# Side-chain replacements in a nanobody against a carrier domain-containing protein

Target, a carrier domain-containing protein: MPVRLRIIAAIKQIADEQKVKLPPLTDELTLHETGFDSLAFAILVARLEDDLGVDPFTLSEDVTFPNTIGDFIRAYENVPA

Starting nanobody, numbered sequentially along the chain: QVQLVESGGGLVQAGDSLTLSCAASGRTSGTIAMGWFRQHPGKEREFVASIFLRGGSTYYADSVKGRFTISRDDVKNMVYLQMNSLKPEDTAVYYCAASLLGFGYGDPYWYAYWGQGTQVTVSS

Backbone model:
Amino acid sequence: MPVRLRIIAAIKQIADEQKVKLPPLTDELTLHETGFDSLAFAILVARLEDDLGVDPFTLSEDVTFPNTIGDFIRAYENVPA
Amino acid sequence: QVQLVESGGGLVQAGDSLTLSCAASGRTSGTIAMGWFRQHPGKEREFVASIFLRGGSTYYADSVKGRFTISRDDVKNMVYLQMNSLKPEDTAVYYCAASLLGFGYGDPYWYAYWGQGTQVTVSS
């Protein structure tokens, strides 16, 4: 299954658990607009690390931060194998 | 769950120094960054300083650079804010915050845990 589809499935799963009604998950949707708080995103990143074996965010102190769902997904797609 | 308790606030005169402390307890092993924010009356919380716990990198708001220093003690699970050359404009409630993510060190949105705040008042 493509990494993008696995990430979208995880977001929907957490939204169900957190009782968050998701807007359409377009690449231009900002992370704030999802309705998740920072704890929900921390849970998401932890689950994706378990599922995908990578964590592109917590190992970097780079000031380039994801702003949109597209940015978030691309961070995982760009990790070298 | 991380619990944060600030201390060390008080009333001081302009030019004085003050050290704020933040005691972290609970499940602290997942914390990536710690920060200090402050809130002036009627304003949104604004960034003061942050420290990344793994690499020790620090960041400061321009208004406090050269006067404030953030530091940490891993053994005690403490984070400190040394405030020198205090000005009346530094009067605010100061909050300690913890982030489980390396996103946006200066954006309060990315900090999941917050202390209750400690008042700092700097009289002229």

All structures were computed rather than measured, and changes in binding reflect how a structure prediction model scored each variant's interface.

## 1. Mutant A112W

A112W scored as far inferior to the starting design, which remained the reference (the best design so far). Binder A112, in CDR3, had only grazed target S38 and L39, and the mutant could not be placed confidently. An indole may have been too bulky beside this target helix.

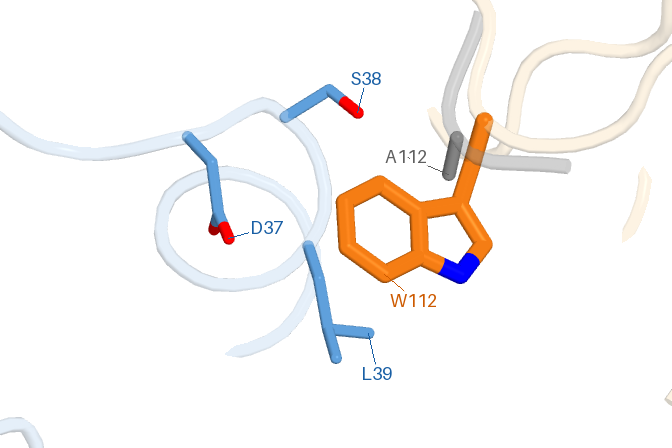
Binder A112W near target D37, S38 and L39, with the old side chain gray, the new one orange and target residues blue. The close-ups each come from a single predicted structure, whose polar contacts are dashed; the text goes by what most predictions agree on, which may be fewer bonds.

## 2. Mutant Y111K

Y111K was far inferior by the score and was dropped. The CDR3 tyrosine had made only marginal contact with target S38, yet lysine left no reliable pose. So small a contact did not explain the loss.

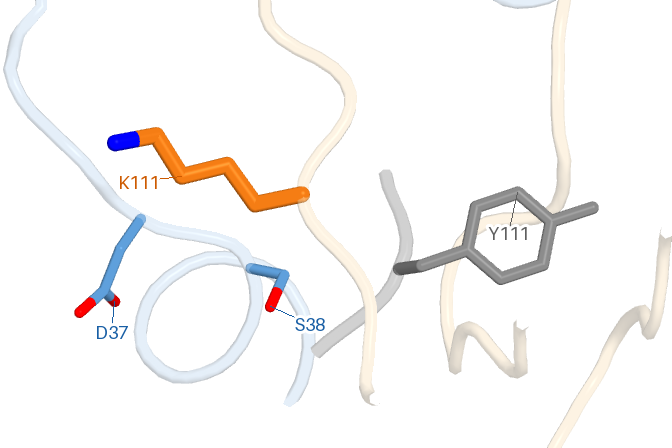
Binder Y111K near target D37 and S38.

## 3. Mutant Y111L

With Y111L, the score was again far inferior, and the reference stood. Leucine added no charge but also left the pose uncertain, suggesting that the tyrosine supplied more than hydrophobic bulk, perhaps support for the CDR3 loop.

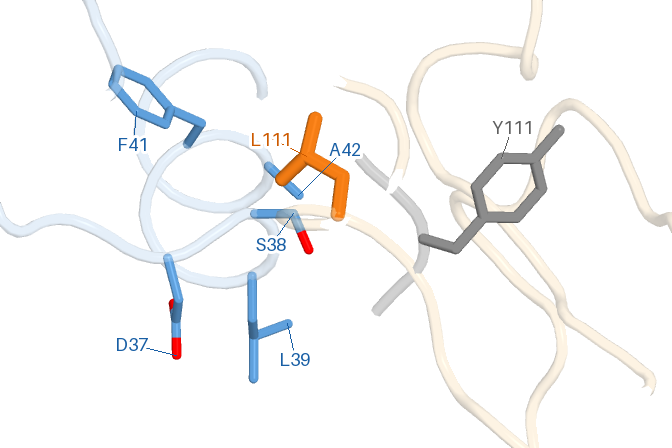
Binder Y111L, laid onto the earlier design's pose, near target D37, S38, L39, F41 and A42.

## 4. Mutant L101F

L101F proved inferior by the score and was not kept. Binder L101, in CDR3, had rested on a hydrophobic helix face formed by target F41, A42 and V45. Phenylalanine gave no dependable pose, possibly because a rigid ring fitted this surface less well than a branched chain.

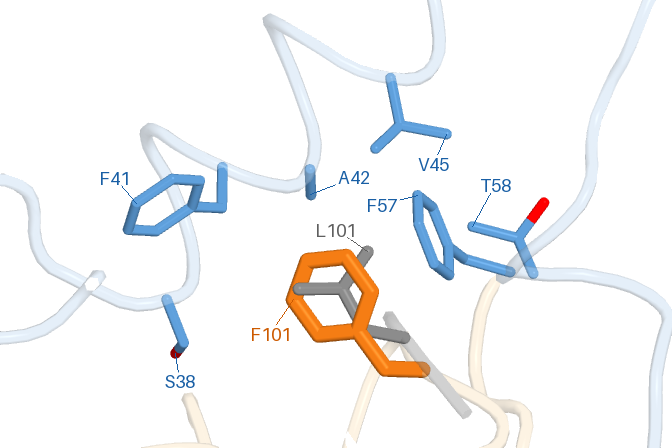
Binder L101F near target F41, A42 and V45.

## 5. Mutant Y109T

The score rated Y109T far inferior, so it was discarded. Binder Y109, in CDR3, had lain against target H32 and hydrogen-bonded to the backbone of target F36. The mutant's pose was uncertain, and threonine was probably too short to serve both roles.

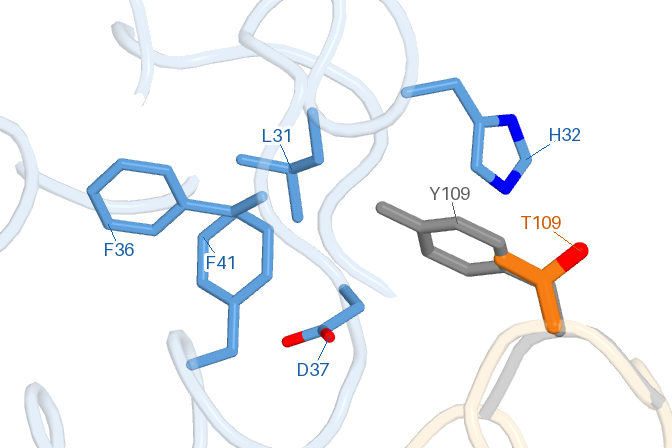
Binder Y109T near target H32, F36 and D37.

## 6. Mutant R54W, L101W, Y109Q

Together, R54W, L101W and Y109Q were far inferior by the score, and none was retained. They removed the CDR2 arginine that bonded to the backbone of target T58, the leucine on the target helix, and the tyrosine at target H32 and F36. No trustworthy pose emerged, and the loss could not be assigned to one replacement.

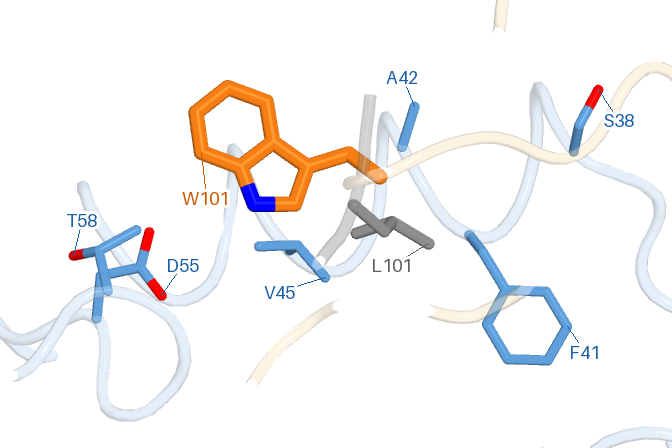
Binder L101W near target F41, A42 and V45.

## 7. Mutant G104L

G104L scored as inferior, leaving the reference unchanged. The CDR3 glycine had just brushed target F65, and with leucine the complex was no longer predicted confidently. A large side chain may have crowded this part of the loop.

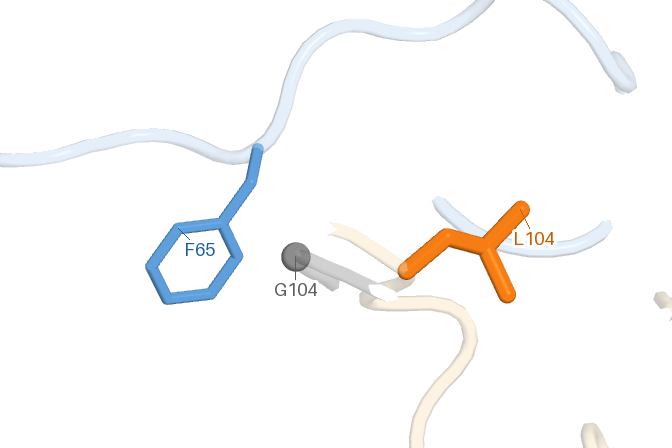
Binder G104L near target F65.

## 8. Mutant S57R

S57R was superior by the score and became the reference. Binder S57, in CDR2, had touched and hydrogen-bonded to target E61; arginine kept the packing and bonded to that residue's backbone. Binder F103 gained contact with target F41, while binder G55 lost its backbone bond to target E61. A long, positive side chain plausibly suited the acidic target loop containing E61 and D62.

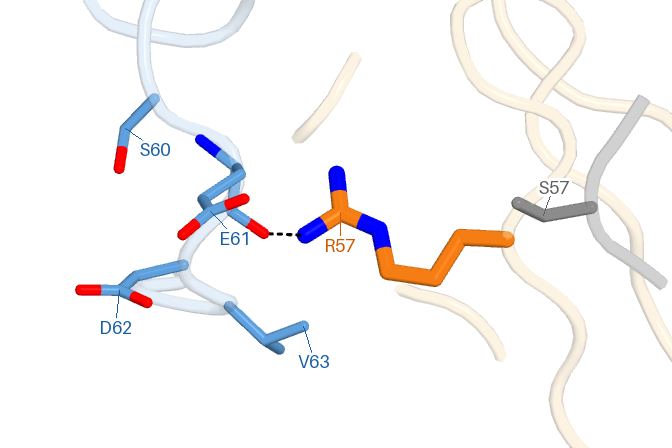
Binder S57R near target S60, E61, D62 and V63.

## 9. Mutant Y111H

Y111H came out far inferior by the score and was set aside. Histidine kept an aromatic ring at this position near target S38, but the pose became unreliable. A smaller, more polar ring apparently could not stand in for tyrosine.

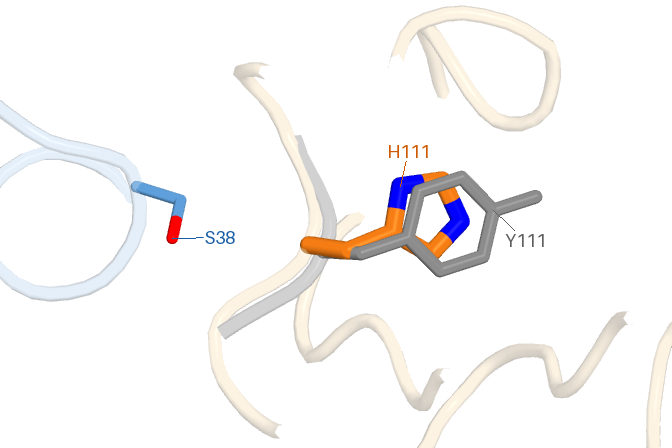
Binder Y111H near target S38.

## 10. Mutant R54I, Y105W, Y109I

The combination of R54I, Y105W and Y109I scored as far inferior and was not adopted. Binder I54 made no lasting target contact, and binder I109 still met target H32 but lacked the bond to target F36. In CDR3, W105 lay on target F65 as the tyrosine had, while F103 exchanged target F72 for F65. Losing two hydrogen bonds to the target backbone was a plausible cause, though neither loss was isolated.

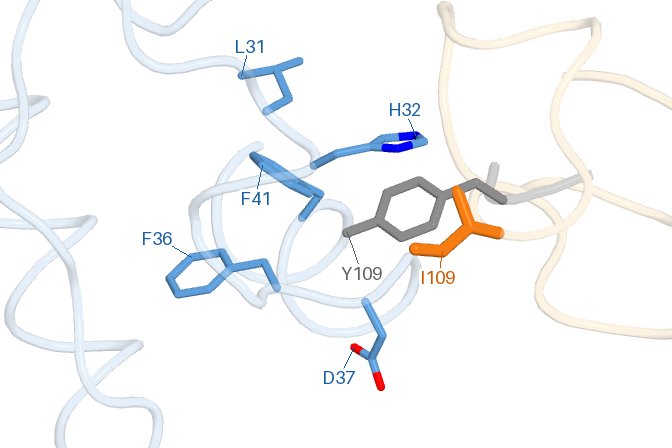
Binder Y109I near target H32, F36 and D37.

## 11. Mutant Y105P

The score judged Y105P superior, and it joined S57R in the reference. Proline preserved the contact with target F65. Binder Y109 gained packing on target D37, whereas binder L101 and F103 lost contact with target S38 and F41, respectively. These exchanges did not clearly explain the gain; proline may have stiffened CDR3 in a suitable shape.

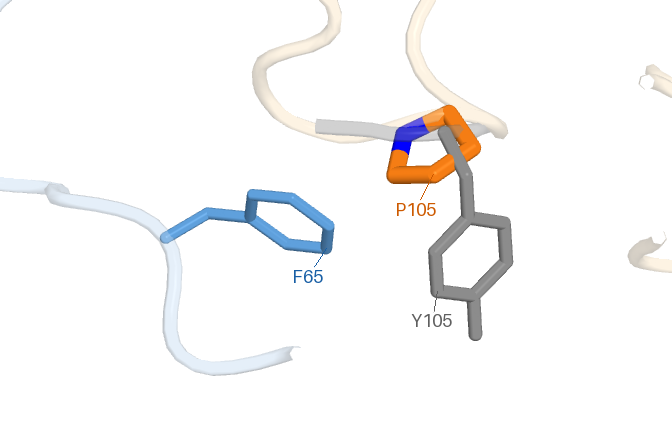
Binder Y105P near target F65.

## 12. Mutant P105L

P105L was inferior by the score, so proline stayed. Leucine also rested on target F65, and binder F103 gained contact with target F41 and F65. However, binder L101 traded target V45 for S38, and binder Y109 lost a backbone hydrogen bond to target S38. Since every residue tried at 105 reached target F65, proline's advantage more likely lay in loop shape.

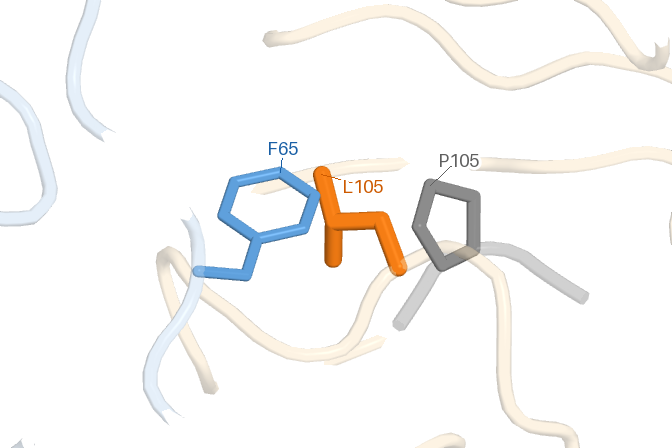
Binder P105L near target F65.

## 13. Mutant Y111F

Y111F received an inferior score and was not carried forward. Phenylalanine grazed target S38 as tyrosine had, but the backbone bond from binder Y109 to that serine disappeared. Unlike lysine, leucine and histidine, it preserved a pose, suggesting that the six-membered ring supported the loop and the hydroxyl added something further.

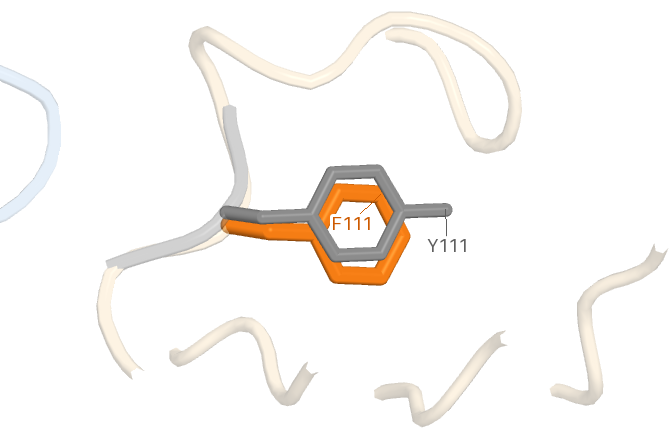
Binder Y111F, with no target residue close enough to be drawn.

## 14. Mutant Y59R, L101F, D107E

Y59R, L101F and D107E made a mutant that was far inferior by the score, and the reference held. Binder Y59, in CDR2, had skimmed target V63 and F65, L101 had covered the target helix, and D107, in CDR3, had hydrogen-bonded to target H32. The new pose was uncertain. L101F had been unfavorable alone, but the other replacements could not be judged separately.

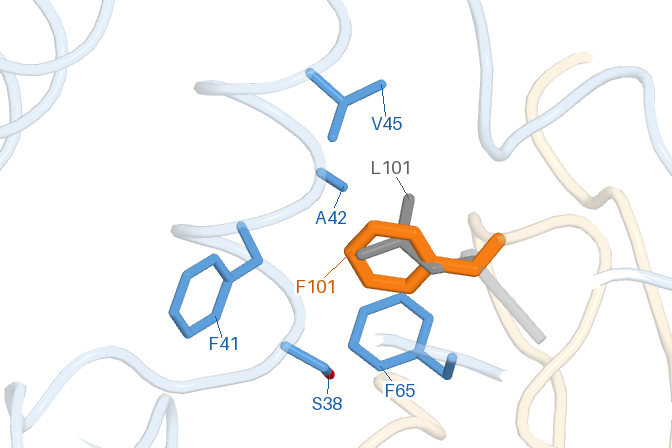
Binder L101F near target F41, A42, V45 and F65.

## 15. Mutant Y59D, L100V, L101F

Combining Y59D, L100V and L101F gave a far inferior score, and all were dropped. Binder L100 had packed beside L101 on target A42, so both CDR3 leucines on that helix changed, while aspartate introduced charge near hydrophobic target V63 and F65. Any of these could have contributed to the lack of a credible pose.

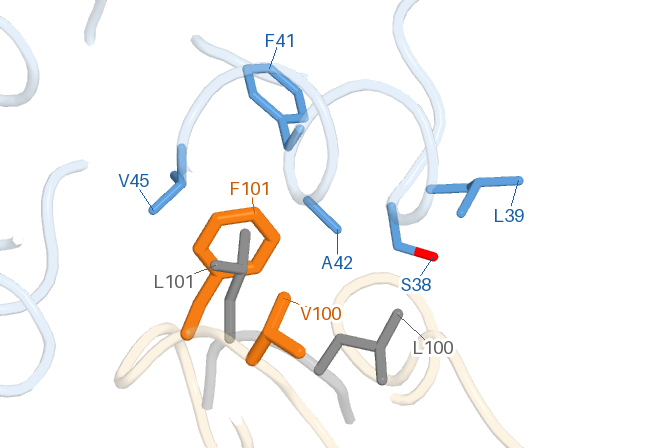
Binder L101F and L100V near target S38, L39, F41, A42 and V45.

## 16. Mutant F103L, A112M, Y113W

The CDR3 replacements F103L, A112M and Y113W were jointly far inferior by the score and were not kept. Binder L103 retained target F57 and P66 and added F72, while M112 pressed on target S38 and R57 gained packing on target E61. Binder W113 lost the tyrosine's faint contact with target L39. Binder Y109 and W110 lost their backbone bond and packing, respectively, at target S38. As with A112W, added bulk at 112 may have displaced the loop, although this was not isolated.

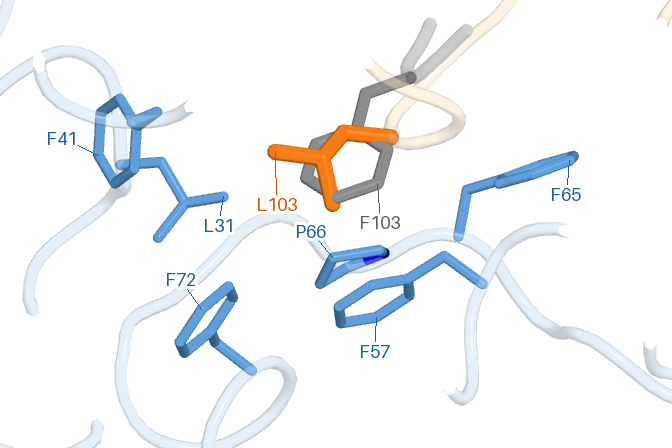
Binder F103L near target L31, F41, F57, P66 and F72.

## 17. Mutant F52R, G104S, G106Y

F52R, G104S and G106Y together were far superior by the score and entered the reference. In CDR2, F52 had by then been resting on target F65, whereas R52 hydrogen-bonded to the backbone of target F57. Binder S104 packed on target F65, which glycine had only brushed, perhaps fitting where leucine had been too large. Neither glycine nor tyrosine at binder position 106 contacted the target steadily. Binder I32, L101 and F103 gained packing on target T58, S38 and F41, respectively, while binder Y109 lost its backbone bond to target S38, which was thus dispensable here. No single replacement could be credited.

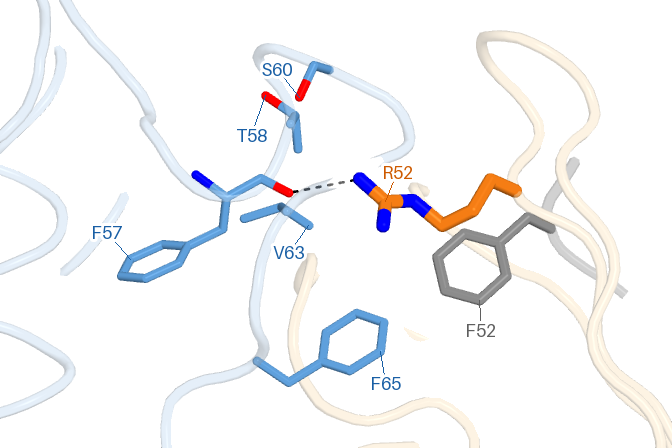
Binder F52R near target F57, T58, S60, V63 and F65.

## The best design and the target's preferences

The best design carried F52R, S57R, G104S, Y105P and G106Y. It was far superior to the start by the score, and its interface was predicted with confidence.

Final sequence: QVQLVESGGGLVQAGDSLTLSCAASGRTSGTIAMGWFRQHPGKEREFVASIRLRGGRTYYADSVKGRFTISRDDVKNMVYLQMNSLKPEDTAVYYCAASLLGFSPYDPYWYAYWGQGTQVTVSS

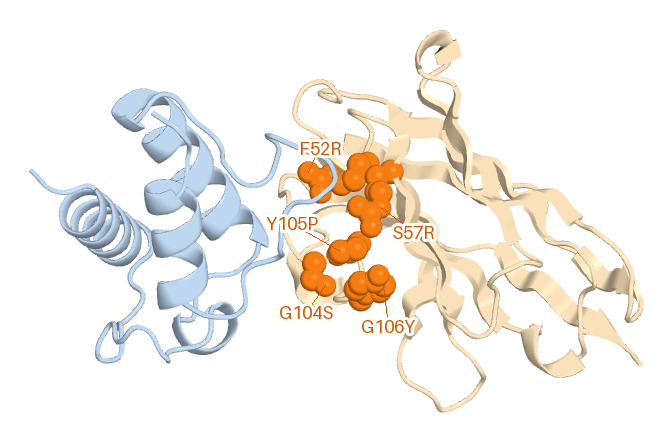
The whole final complex, with the target pale blue, the binder pale orange and side chains that differ from the start as orange spheres.

The predictions favored a hydrophobic CDR3 core, with binder L100 and L101 on the target helix around A42, F103 among target L31, F41, F57, P66 and F72, and W110 on target L31, H32, S38 and F41. Beside it, binder Y109 covered target H32 and D37 and bonded to the backbone of target F36, while binder D107 bonded to target H32. Compact residues at binder 104 and 105, serine and proline, met target F65 alongside binder Y59.

In CDR2, the predictions favored arginine at 57, which finally formed a salt bridge with target D62 as well as its bond to the backbone of target E61. Arginine at binder 52 reached the target backbone too, but was supported only in combination.

The predictions disfavored aromatic rings at binder 101, leucine at 104, bulk at 112, and every replacement tried for Y109 or Y111, even though the latter scarcely met the target.